# Designing a Minibinder Against a Cyclic Nucleotide-Binding Domain Protein

Our target today is a bacterial cyclic nucleotide-binding domain-containing protein. Domains of this family typically sense small messengers such as cyclic AMP.

Target sequence: MADLKTREVKKDEILIHAGEADNDLYRVESGKFLAFHVTGSRIDPIKVCEPGKFLGTLRFFLDIKRVLYFVALEDSTVTIIPGDQMKEQFPPWLANIGKSLSAKILDNIKLITNVGVKRKGELMSPLSIEEQRHFFGLIKKD

The binder is a minibinder of 92 residues, and this is where it begins.

Starting design: DDSKKFDKKRKKDLIEFLDVLIEEIKEIAKDPKKVPDPDNYIKLFELIANAFEELAEFLPGDDEEIEKLLKKLEKLIKKFRKKVKKKIKKKK

Computed backbone of the complex, before any changes:
Amino acid sequence: MADLKTREVKKDEILIHAGEADNDLYRVESGKFLAFHVTGSRIDPIKVCEPGKFLGTLRFFLDIKRVLYFVALEDSTVTIIPGDQMKEQFPPWLANIGKSLSAKILDNIKLITNVGVKRKGELMSPLSIEEQRHFFGLIKKD
Amino acid sequence: DDSKKFDKKRKKDLIEFLDVLIEEIKEIAKDPKKVPDPDNYIKLFELIANAFEELAEFLPGDDEEIEKLLKKLEKLIKKFRKKVKKKIKKKK
């Protein structure tokens, strides 16, 4: 863990792609990312991730394929945390907490993405038509 | 109604997990040398705290009990980091 690499991520670059099985975690060092979910032709924004936040935790804790896309909203830097090496360092009691929390986060993402569910404490407004087109364009380029 | 029951269950689960984590960090902080890589444990705690913060954001409105526990967790992680840094300086 002491020799972690950093990576520059340009604005509009997708760092994590939904459906993939890569297992690295990332810590945001500068800039910011948008986490979003895609259902057919609809993009649901989940959260904005600022410096100090970790990206890719759902696959890390749940051992499932990537659920969310993470795109840089501006030129950003991240620390790359090798997921397999990090898993080896988790004591079982802490890993179980992370697993349980991640499962509940996934359930909440499913509630957000089930059409028409309005709930109190919603983190983000829906994307505009222009924002939807923009982010879909980025997914198709990759 | 059903959304109120769902929120109450999520809050209960969060408090239970936060209480467990806070108590375990307190025990580890008594003697940081008992863990095999205290600097790495800081990263593990930060990763778990990030998951707690993310889940708490799905609760309606501001919840003072959850915010107090999250703040307590943040202070404990900072305190643990300070203890680890002092022990590293001592070993120079």
């Amino acid at each position: 863990m002491a020799d972690l690499k950093t990576r520059e991520v340009k604005k509009d670059e997708i760092l994590i792609h939904a459906g993939e099985a890569d297992n690295d975690l990332y810590r945001v060092e500068s800039g910011k990312f948008l986490a979003f979910h895609v259902t057919g032709s609809r993009i649901d924004p989940i959260k904005v991730c600022e410096p100090g936040k970790f990206l890719g935790t759902l696959r890390f804790f749940l051992d499932i394929k990537r659920v969310l896309y993470f795109v840089a909203l501006e030129d950003s830097t991240v620390t790359i945390i090798p997921g397999d090496q990090m898993k080896e360092q988790f004591p079982p009691w802490l890993a179980n907490i992370g697993k349980s929390l991640s499962a509940k986060i996934l359930d909440n993402i499913k509630l957000i993405t089930n059409v028409g569910v309005k709930r109190k404490g919603e983190l983000m407004s829906p994307l505009s038509i222009e924002e939807q087109r923009h982010f879909f364009g980025l997914i198709k380029k990759d | 109604d059903d959304s109120k029951k769902f929120d109450k269950k999520r809050k209960k689960d969060l408090i239970e997990f936060l209480d467990v984590l806070i108590e375990e960090i307190k025990e580890i902080a008594k003697d940081p040398k008992k863990v095999p890589d205290p600097d790495n444990y800081i990263k593990l705690f930060e990763l778990i705290a990030n998951a707690f913060e993310e889940l708490a954001e799905f609760l309606p409105g501001d919840d003072e009990e959850i915010e107090k526990l999250l703040k307590k967790l943040e202070k404990l992680i900072k305190k643990f980091r300070k203890k680890v840094k002092k022990k590293i300086k001592k070993k120079k």

One caution first: structures and outcomes alike are computed by a structure prediction model, and nothing here is measured in an assay.

In the starting model, two binder helices face the target. On helix 1, Phe6 rests against target Leu111, Arg10 hydrogen-bonds to Asn108, Asp13 forms a salt bridge with Lys104, and Leu21 and Glu24 lie against Trp93. Helix 2 carries more of the contact. Its Leu44, Leu47 and Ile48 sit among greasy target residues, including Phe61, Phe90 and Leu94, while Glu53 and Glu54 pair with Lys53 and Lys47. Near its end, Phe58 covers Asn108 and Ile112. We now change residues, always comparing with the best design so far.

## Variant 1: N50D

We begin on helix 2 of the binder, where Asn50 leans on target Phe54. The mutation N50D swaps a neutral polar side chain for a negatively charged one of similar size.

For N50D, the model expects binding to hold, so the starting design stays the best design so far. Asp50 keeps Phe54 and adds a salt bridge with target Lys53. Opposite charges attract, but Glu53 of the binder already pairs with that lysine, which may be why the extra bridge adds little.

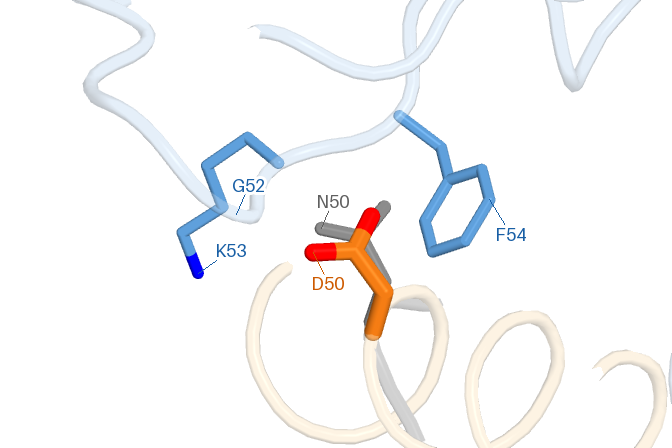
Close-up of N50D, with target residues Gly52, Lys53 and Phe54. The close-ups each come from a single predicted structure, whose polar contacts are dashed; the discussion ignores those that don't recur across predictions.

## Variant 2: E57L

Further along helix 2, binder Glu57 rests against target Leu123. The mutation E57L trades its charge for a greasy side chain.

For the E57L variant, binding to the target probably persists unchanged, and the mutation is not carried forward. Leu57 still meets Leu123 and nothing else. Leucine suits a leucine neighbor, but one contact kept is not a contact gained, and that probably explains the tie.

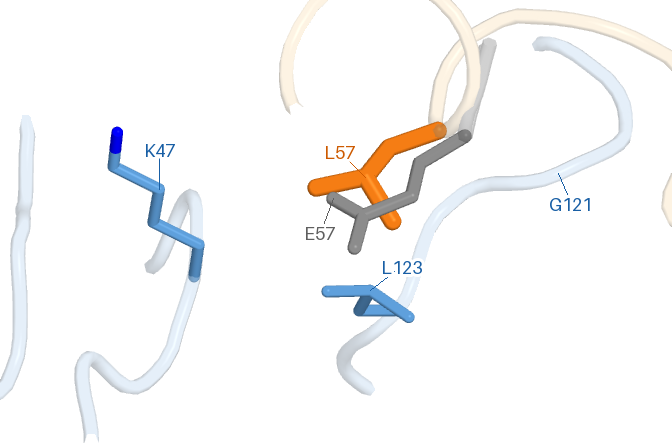
Close-up of E57L, with target residues Lys47, Gly121 and Leu123.

## Variant 3: D13R, F45T, F58H

Three mutations arrive together. On helix 1, D13R replaces the partner of target Lys104. On helix 2, F45T replaces a phenylalanine lying against Leu94, and F58H replaces the one covering Asn108 and Ile112.

Upon this triple change, the complex with the target is predicted to form less readily, and the best design so far stands. The model gives no trustworthy placement for the new side chains, so contacts cannot tell us why. One likely contributor is Arg13, which would set a positive charge opposite a lysine, but the three effects cannot be separated.

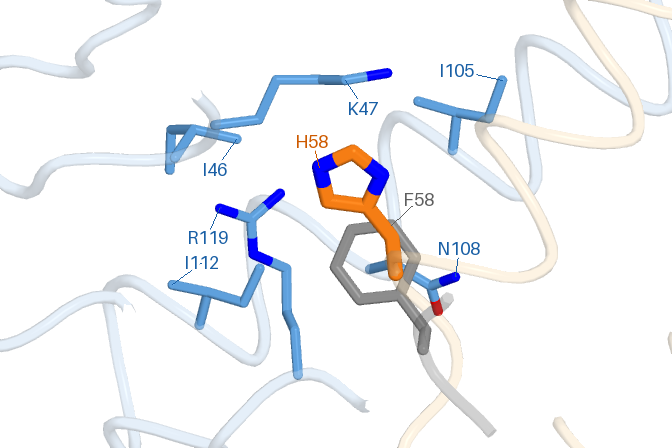
Close-up of F58H, with target residues Ile46, Lys47, Ile105, Asn108, Ile112 and Arg119.

## Variant 4: F58L, P60L

Phe58 returns, now as F58L, alongside P60L in the loop just after helix 2. The old Phe58 covers target Asn108 and Ile112; the old Pro60 only grazes Lys120 and Gly121.

For F58L with P60L, the model expects binding to fall, so neither is kept. Leu58 makes only glancing contact with a scatter of residues, among them Ile46, Ile105 and Ile112, and Leu60 is as peripheral as the proline was. Elsewhere, binder Asp7 now reaches Lys120. The lost aromatic ring may matter, but the pair leaves that open.

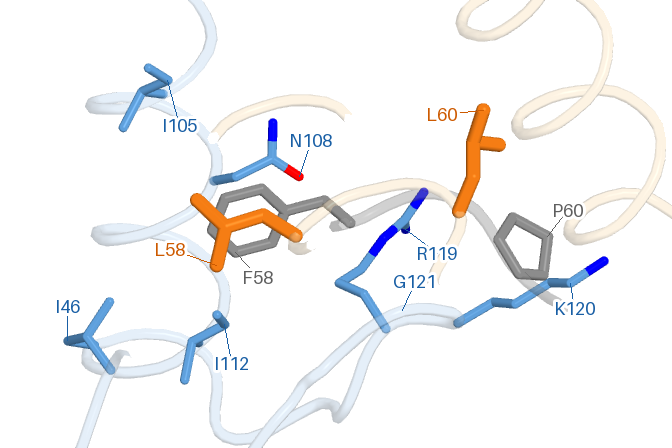
Close-up of F58L and P60L, with target residues Ile46, Ile105, Asn108, Ile112, Arg119, Lys120 and Gly121.

## Variant 5: P60Y

The same loop position now changes alone. Pro60 of the binder skims target Lys120 and Gly121, and P60Y puts a large aromatic side chain there.

For the P60Y variant, binding to the target probably persists unchanged, and proline stays. Tyr60 touches the same two residues just as lightly. Asn50 now meets Lys53, and binder Leu59 meets Asn108, small gains that do not shift the prediction. Size alone seems to buy little at this edge.

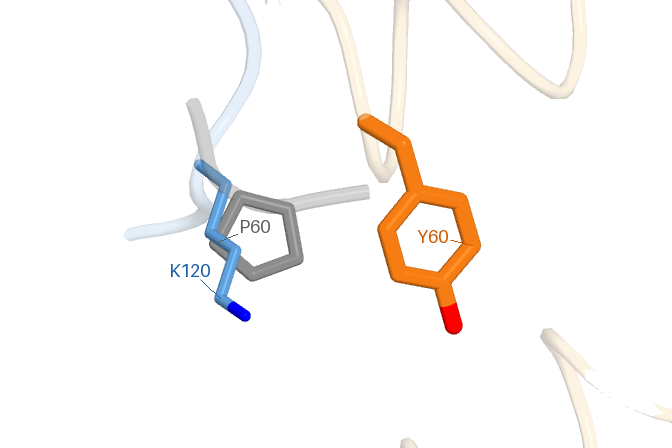
Close-up of P60Y, with the old binder laid onto the new pose and target residue Lys120.

## Variant 6: R10Q, L21M, L47D

Two of these mutations are on helix 1: R10Q, where arginine hydrogen-bonds to target Asn108, and L21M, where leucine lies against Trp93. The third, L47D, is on helix 2, where leucine sits among Leu25, Phe54, Phe60, Phe61 and Phe90.

Upon this combination, the complex with the target is predicted to form far less readily, and all three are dropped. The new side chains have no reliable placement. The natural suspect is Asp47, because a negative charge is poorly suited to a pocket of leucine and phenylalanines, though no variant tests it alone.

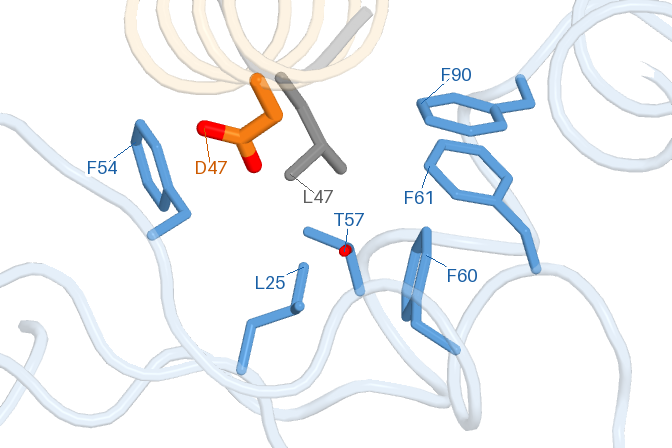
Close-up of L47D, with target residues Leu25, Phe54, Thr57, Phe60, Phe61 and Phe90.

## Variant 7: E57S, F58L

Here two neighbors on helix 2 change. E57S shortens the side chain against target Leu123, and F58L again replaces the phenylalanine over Asn108 and Ile112.

For E57S with F58L, the model expects binding to hold, and the best design so far is unchanged. Ser57 only brushes Leu123, while Leu58 settles against Ile105 and Asn108. Leucine is still greasy enough to cover this region, so F58L need not be costly, and the drop seen when it came with P60L remains unexplained.

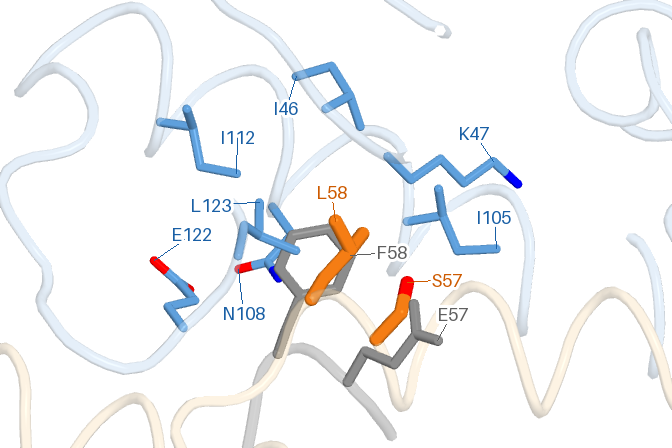
Close-up of F58L and E57S, with target residues Ile46, Lys47, Ile105, Asn108, Ile112, Glu122 and Leu123.

## Variant 8: F45V, E54Q

Both mutations are on helix 2. F45V shrinks the phenylalanine against target Leu94, and E54Q removes the charge from a glutamate that bridges to Lys47 and also touches Ile105.

For this variant, binding to the target probably deteriorates, and neither mutation is kept. The model cannot place the new side chains with confidence. Valine covers less surface than phenylalanine, and that may contribute, but the contacts do not tell us which change matters.

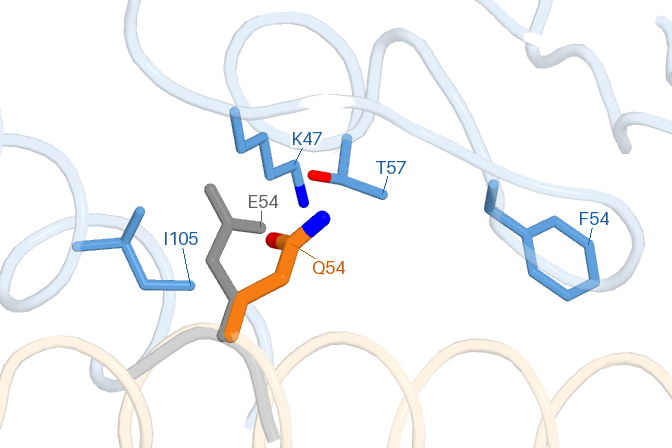
Close-up of E54Q, with target residues Lys47, Phe54, Thr57 and Ile105.

## Variant 9: F45M, I48Q, E53K

Helix 2 takes three mutations at once. F45M changes the contact with target Leu94, I48Q changes an isoleucine nestled among Phe61, Phe90 and Leu94, and E53K reverses the charge that pairs with Lys53.

Upon these changes, the complex with the target is predicted to form far less readily, so the best design so far stays put. Again there is no dependable pose to read. Gln48 would bring polarity into a greasy site, and Lys53 of the binder would face a lysine of the target; either or both may hurt.

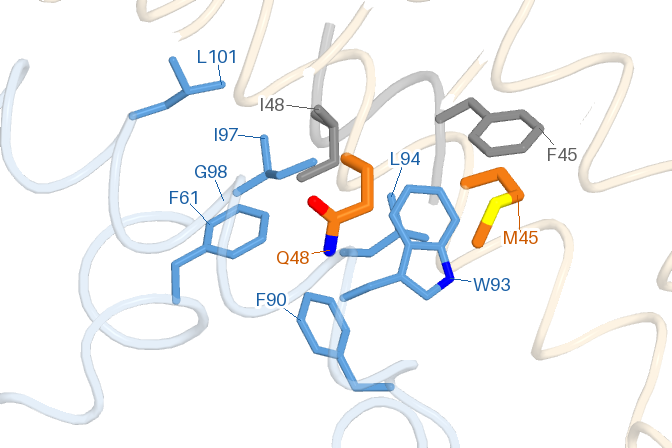
Close-up of I48Q and F45M, with target residues Phe61, Phe90, Trp93, Leu94, Ile97, Gly98 and Leu101.

## Variant 10: L44A

This is a single mutation in the middle of helix 2. Binder Leu44 touches target Met86, Phe90 and Leu94, and L44A trims it to a much smaller side chain.

For L44A, the model expects binding to rise, and by a large margin. The mutation is carried forward. Ala44 touches Phe90 and Pro91, while Tyr41 now also reaches Trp93 and Leu94, and Glu57 bridges to Lys47. Two minor contacts, Glu46 with Phe54 and Glu54's packing against Lys47, disappear. The smaller side chain may make room for its neighbors to fit better.

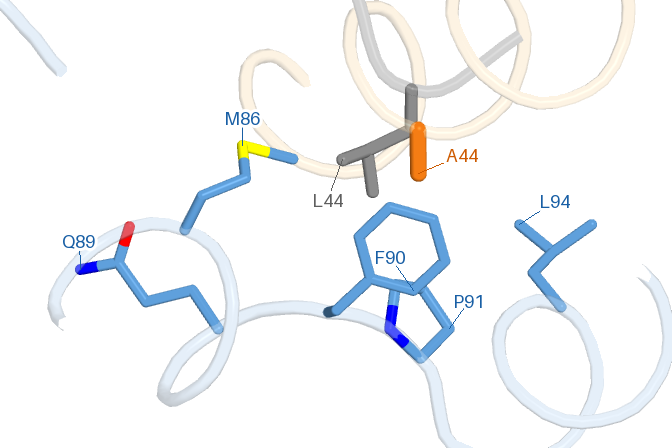
Close-up of L44A, with target residues Met86, Gln89, Phe90, Pro91 and Leu94.

## Variant 11: F45L, I48V

With Ala44 in place, two greasy residues of helix 2 change. Phe45 touches target Trp93 and Leu94; Ile48 touches Phe61, Phe90, Leu94 and Ile97. The mutations are F45L and I48V.

For this variant, binding to the target probably persists unchanged, so both revert. Leu45 keeps Leu94 but loses Trp93, and Val48 keeps all its partners. Lys43 gains Leu4, Glu46 regains Phe54, and Leu47 gives up Phe90. Both replacements remain greasy, which likely explains the tolerance.

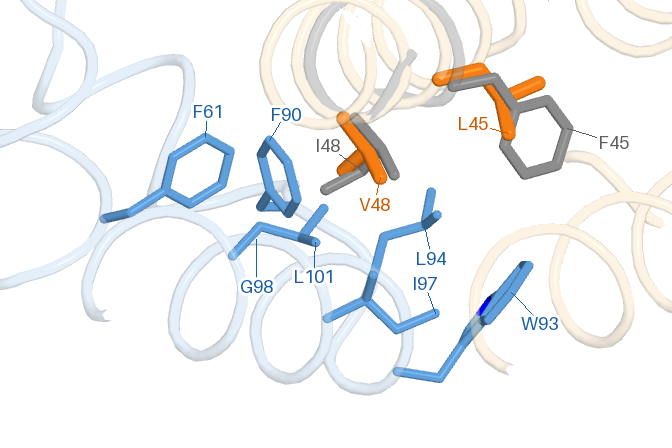
Close-up of I48V and F45L, with target residues Phe61, Phe90, Trp93, Leu94, Ile97, Gly98 and Leu101.

## Variant 12: L14A, Y41E, F58Y

L14A is on helix 1, at a residue with no steady target contact. On helix 2, Y41E replaces a tyrosine that touches target Pro91, Trp93 and Leu94 and hydrogen-bonds to Trp93, and F58Y adds a hydroxyl to the ring over Asn108 and Ile112.

Upon this trio, the complex with the target is predicted to form far less readily, and none is kept. Glu41 retains only Pro91. Tyr58 keeps its partners and adds Leu123; Glu46 gains Phe54, and Phe52 loses Ile97. Replacing an aromatic ring with a charge beside Trp93 is the likeliest harm, though L14A could also contribute.

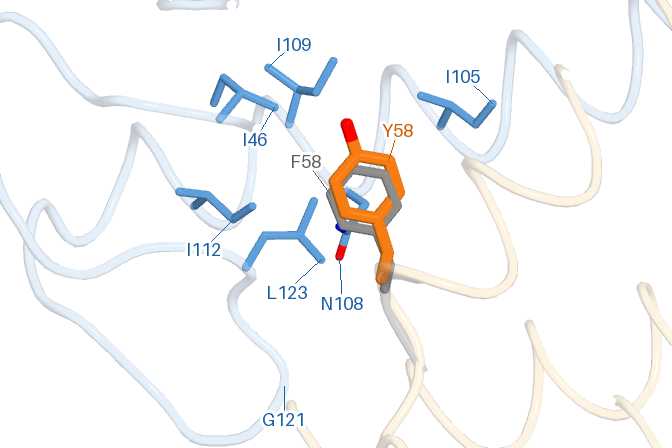
Close-up of F58Y, with target residues Ile46, Ile105, Asn108, Ile109, Ile112, Gly121 and Leu123.

## Variant 13: K43L, L47I

Two helix 2 positions change. Lys43 lies against target Met86, and K43L makes it greasy. Leu47 touches Leu25, Phe54, Met86 and Phe90, and L47I only alters its shape.

For K43L with L47I, the model expects binding to rise, and both join the best design so far. Leu43 now meets Phe54, Ile81 and Met86. Ile47 exchanges Leu25 for Phe61, Glu46 bridges to Arg27 and touches Phe54, and Ile48 loses Ile97. A greasy residue suits Leu43's surroundings better than a charged one, a fair inference, though the two mutations share the credit.

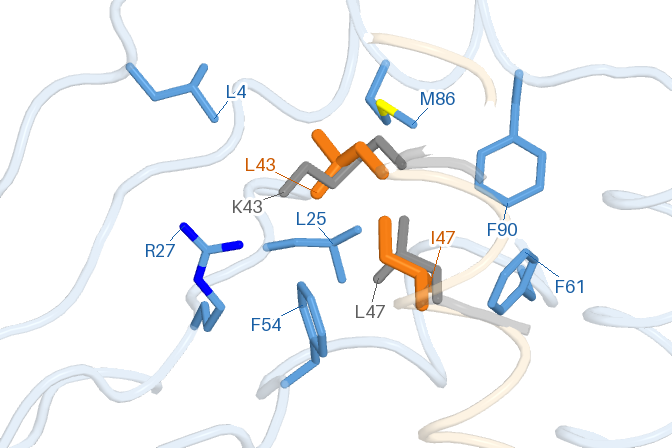
Close-up of L47I and K43L, with target residues Leu4, Leu25, Arg27, Phe54, Phe61, Met86 and Phe90.

## Variant 14: R10Q, N40I, A51L

R10Q returns on helix 1, where arginine hydrogen-bonds to target Asn108 but sits near the like-charged Arg119. On helix 2, N40I replaces an asparagine that hydrogen-bonds to the backbone of Gln89, and A51L enlarges an alanine against Leu101.

For this variant, binding to the target probably improves, and all three are carried forward. Gln10 keeps the hydrogen bond, Ile40 touches Met1 and Gln89, and Leu51 reaches Thr57, Phe61, Gly98, Leu101 and Ile105. Ala44 loses Pro91 and Ile47 loses Phe90. Relief from the like charge at Arg119 may help, but the trio does not say who earns the gain.

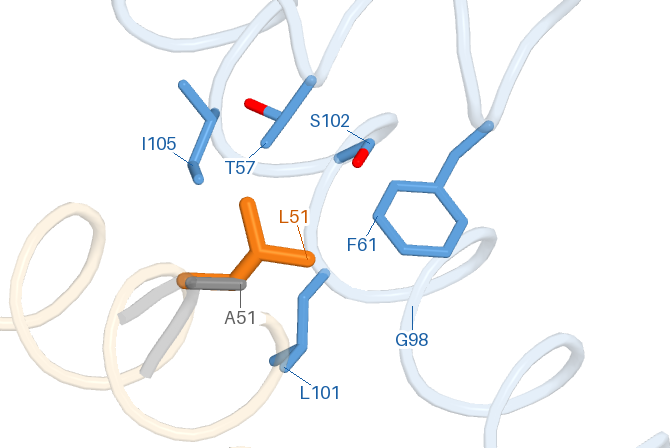
Close-up of A51L, with target residues Thr57, Phe61, Gly98, Leu101, Ser102 and Ile105.

## Variant 15: D37K

In the loop before helix 2, binder Asp37 has no steady contact with the target. D37K reverses its charge and lengthens the side chain.

Upon D37K, the complex with the target is predicted to form as readily as before, and aspartate stays. Lys37 does gain a hydrogen bond to target Gln89. A single polar contact at the margin probably adds too little to count.

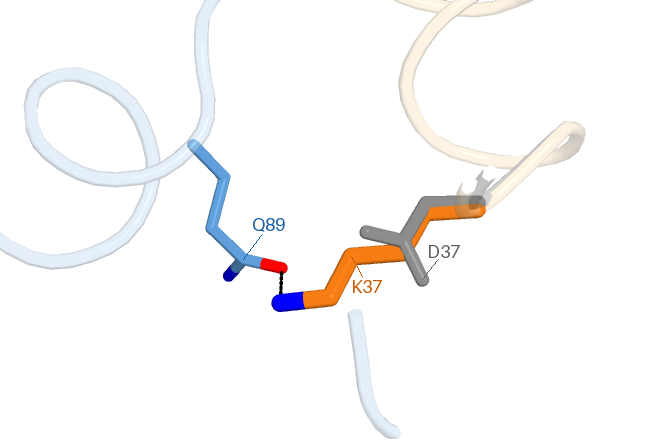
Close-up of D37K, with target residue Gln89.

## Variant 16: D13E, E54T

D13E, on helix 1, lengthens the side chain that bridges to target Lys104. E54T, on helix 2, removes the charge that bridges to Lys47, at a residue also touching Ile105.

For D13E with E54T, the model expects binding to hold, and neither is adopted. Glu13 keeps the salt bridge, as its unchanged charge would suggest. Thr54 keeps Ile105 but loses Lys47, so in this background that bridge looks dispensable.

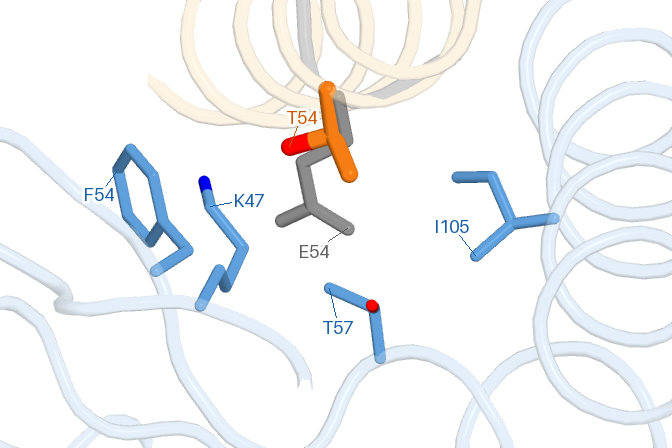
Close-up of E54T, with target residues Lys47, Phe54, Thr57 and Ile105.

## Variant 17: D13E, E74K

D13E appears again at the Lys104 salt bridge, now with E74K on helix 3, where Glu74 has no steady contact with the target.

For this variant, binding to the target probably persists unchanged, and the best design so far is kept. Glu13 again holds Lys104, Lys74 still touches nothing steadily, and binder Ser3 picks up a hydrogen bond to Arg119. The matching charge at 13 and the distance of 74 fit a neutral result.

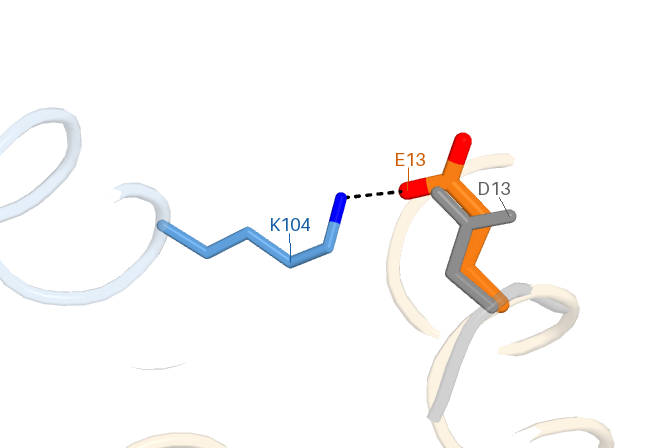
Close-up of D13E, with target residue Lys104.

## Variant 18: L51A

This mutation takes helix 2 position 51 back to alanine, by itself. Leu51 touches target Thr57, Phe61, Gly98, Leu101 and Ile105.

Upon L51A, the complex with the target is predicted to form as readily as before, so leucine remains. Ala51 keeps only Leu101, while Ile47 regains Phe90, which may partly offset the loss. Leu51's many contacts, then, do not appear to drive the earlier gain.

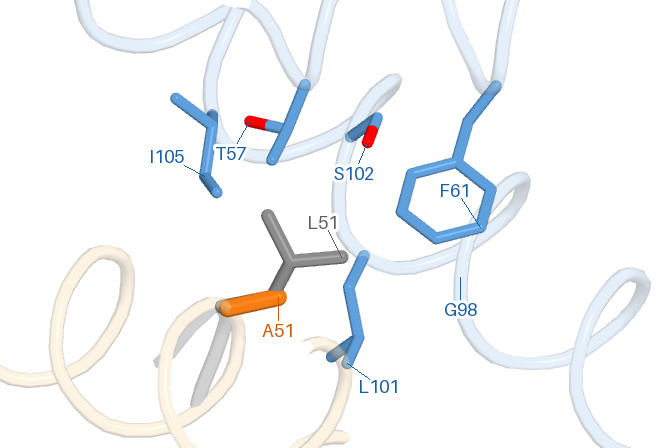
Close-up of L51A, with target residues Thr57, Phe61, Gly98, Leu101, Ser102 and Ile105.

## The Best Design Overall

The overall best carries R10Q, N40I, K43L, L44A, L47I and A51L, and its binding is predicted to be far better than the starting design's.

Final design: DDSKKFDKKQKKDLIEFLDVLIEEIKEIAKDPKKVPDPDIYILAFEIIANLFEELAEFLPGDDEEIEKLLKKLEKLIKKFRKKVKKKIKKKK

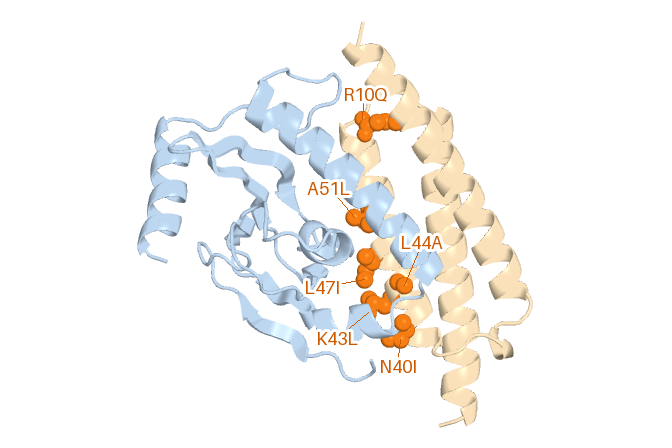
The whole final complex, with the target in pale blue, the binder in pale orange, and the side chains that differ from the start as orange spheres.

## What This Target Wants From a Binder

The predictions favor a greasy helix 2 set against Phe54, Phe61, Met86, Phe90, Trp93 and Leu94. The clearest lesson is at position 44, where alanine alone brings a large predicted gain: fit can matter more than bulk. Leucine at 43 and isoleucine at 47 look favorable as a pair. Position 48 accepts isoleucine or valine, and 45 accepts phenylalanine or, alongside I48V, leucine. Tyrosine at 41 seems worth keeping beside Trp93.

Around that core, the predictions favor negative charge facing the target's lysines. Aspartate or glutamate at 13 serves Lys104, and glutamate at 53 suits Lys53. At 54 the evidence is mixed: threonine is tolerated, while glutamine appears in a losing pair. Glutamine at 10 keeps the bond to Asn108 without a positive charge near Arg119, and it arrives in a winning trio with isoleucine at 40.

Other positions are forgiving. Alanine and leucine tie at 51, and the single changes tried at 37, 50, 57 and 60 barely matter. Phenylalanine at 58 is a safe choice, with leucine giving mixed results.

What to avoid is charge or strong polarity in the greasy center, as with aspartate at 47, glutamate at 41 or glutamine at 48, and positive charge facing Lys53 or Lys104. Those warnings come from combined mutations, so they are strong suspicions rather than isolated effects. Whether any of these designs truly binds is still unknown.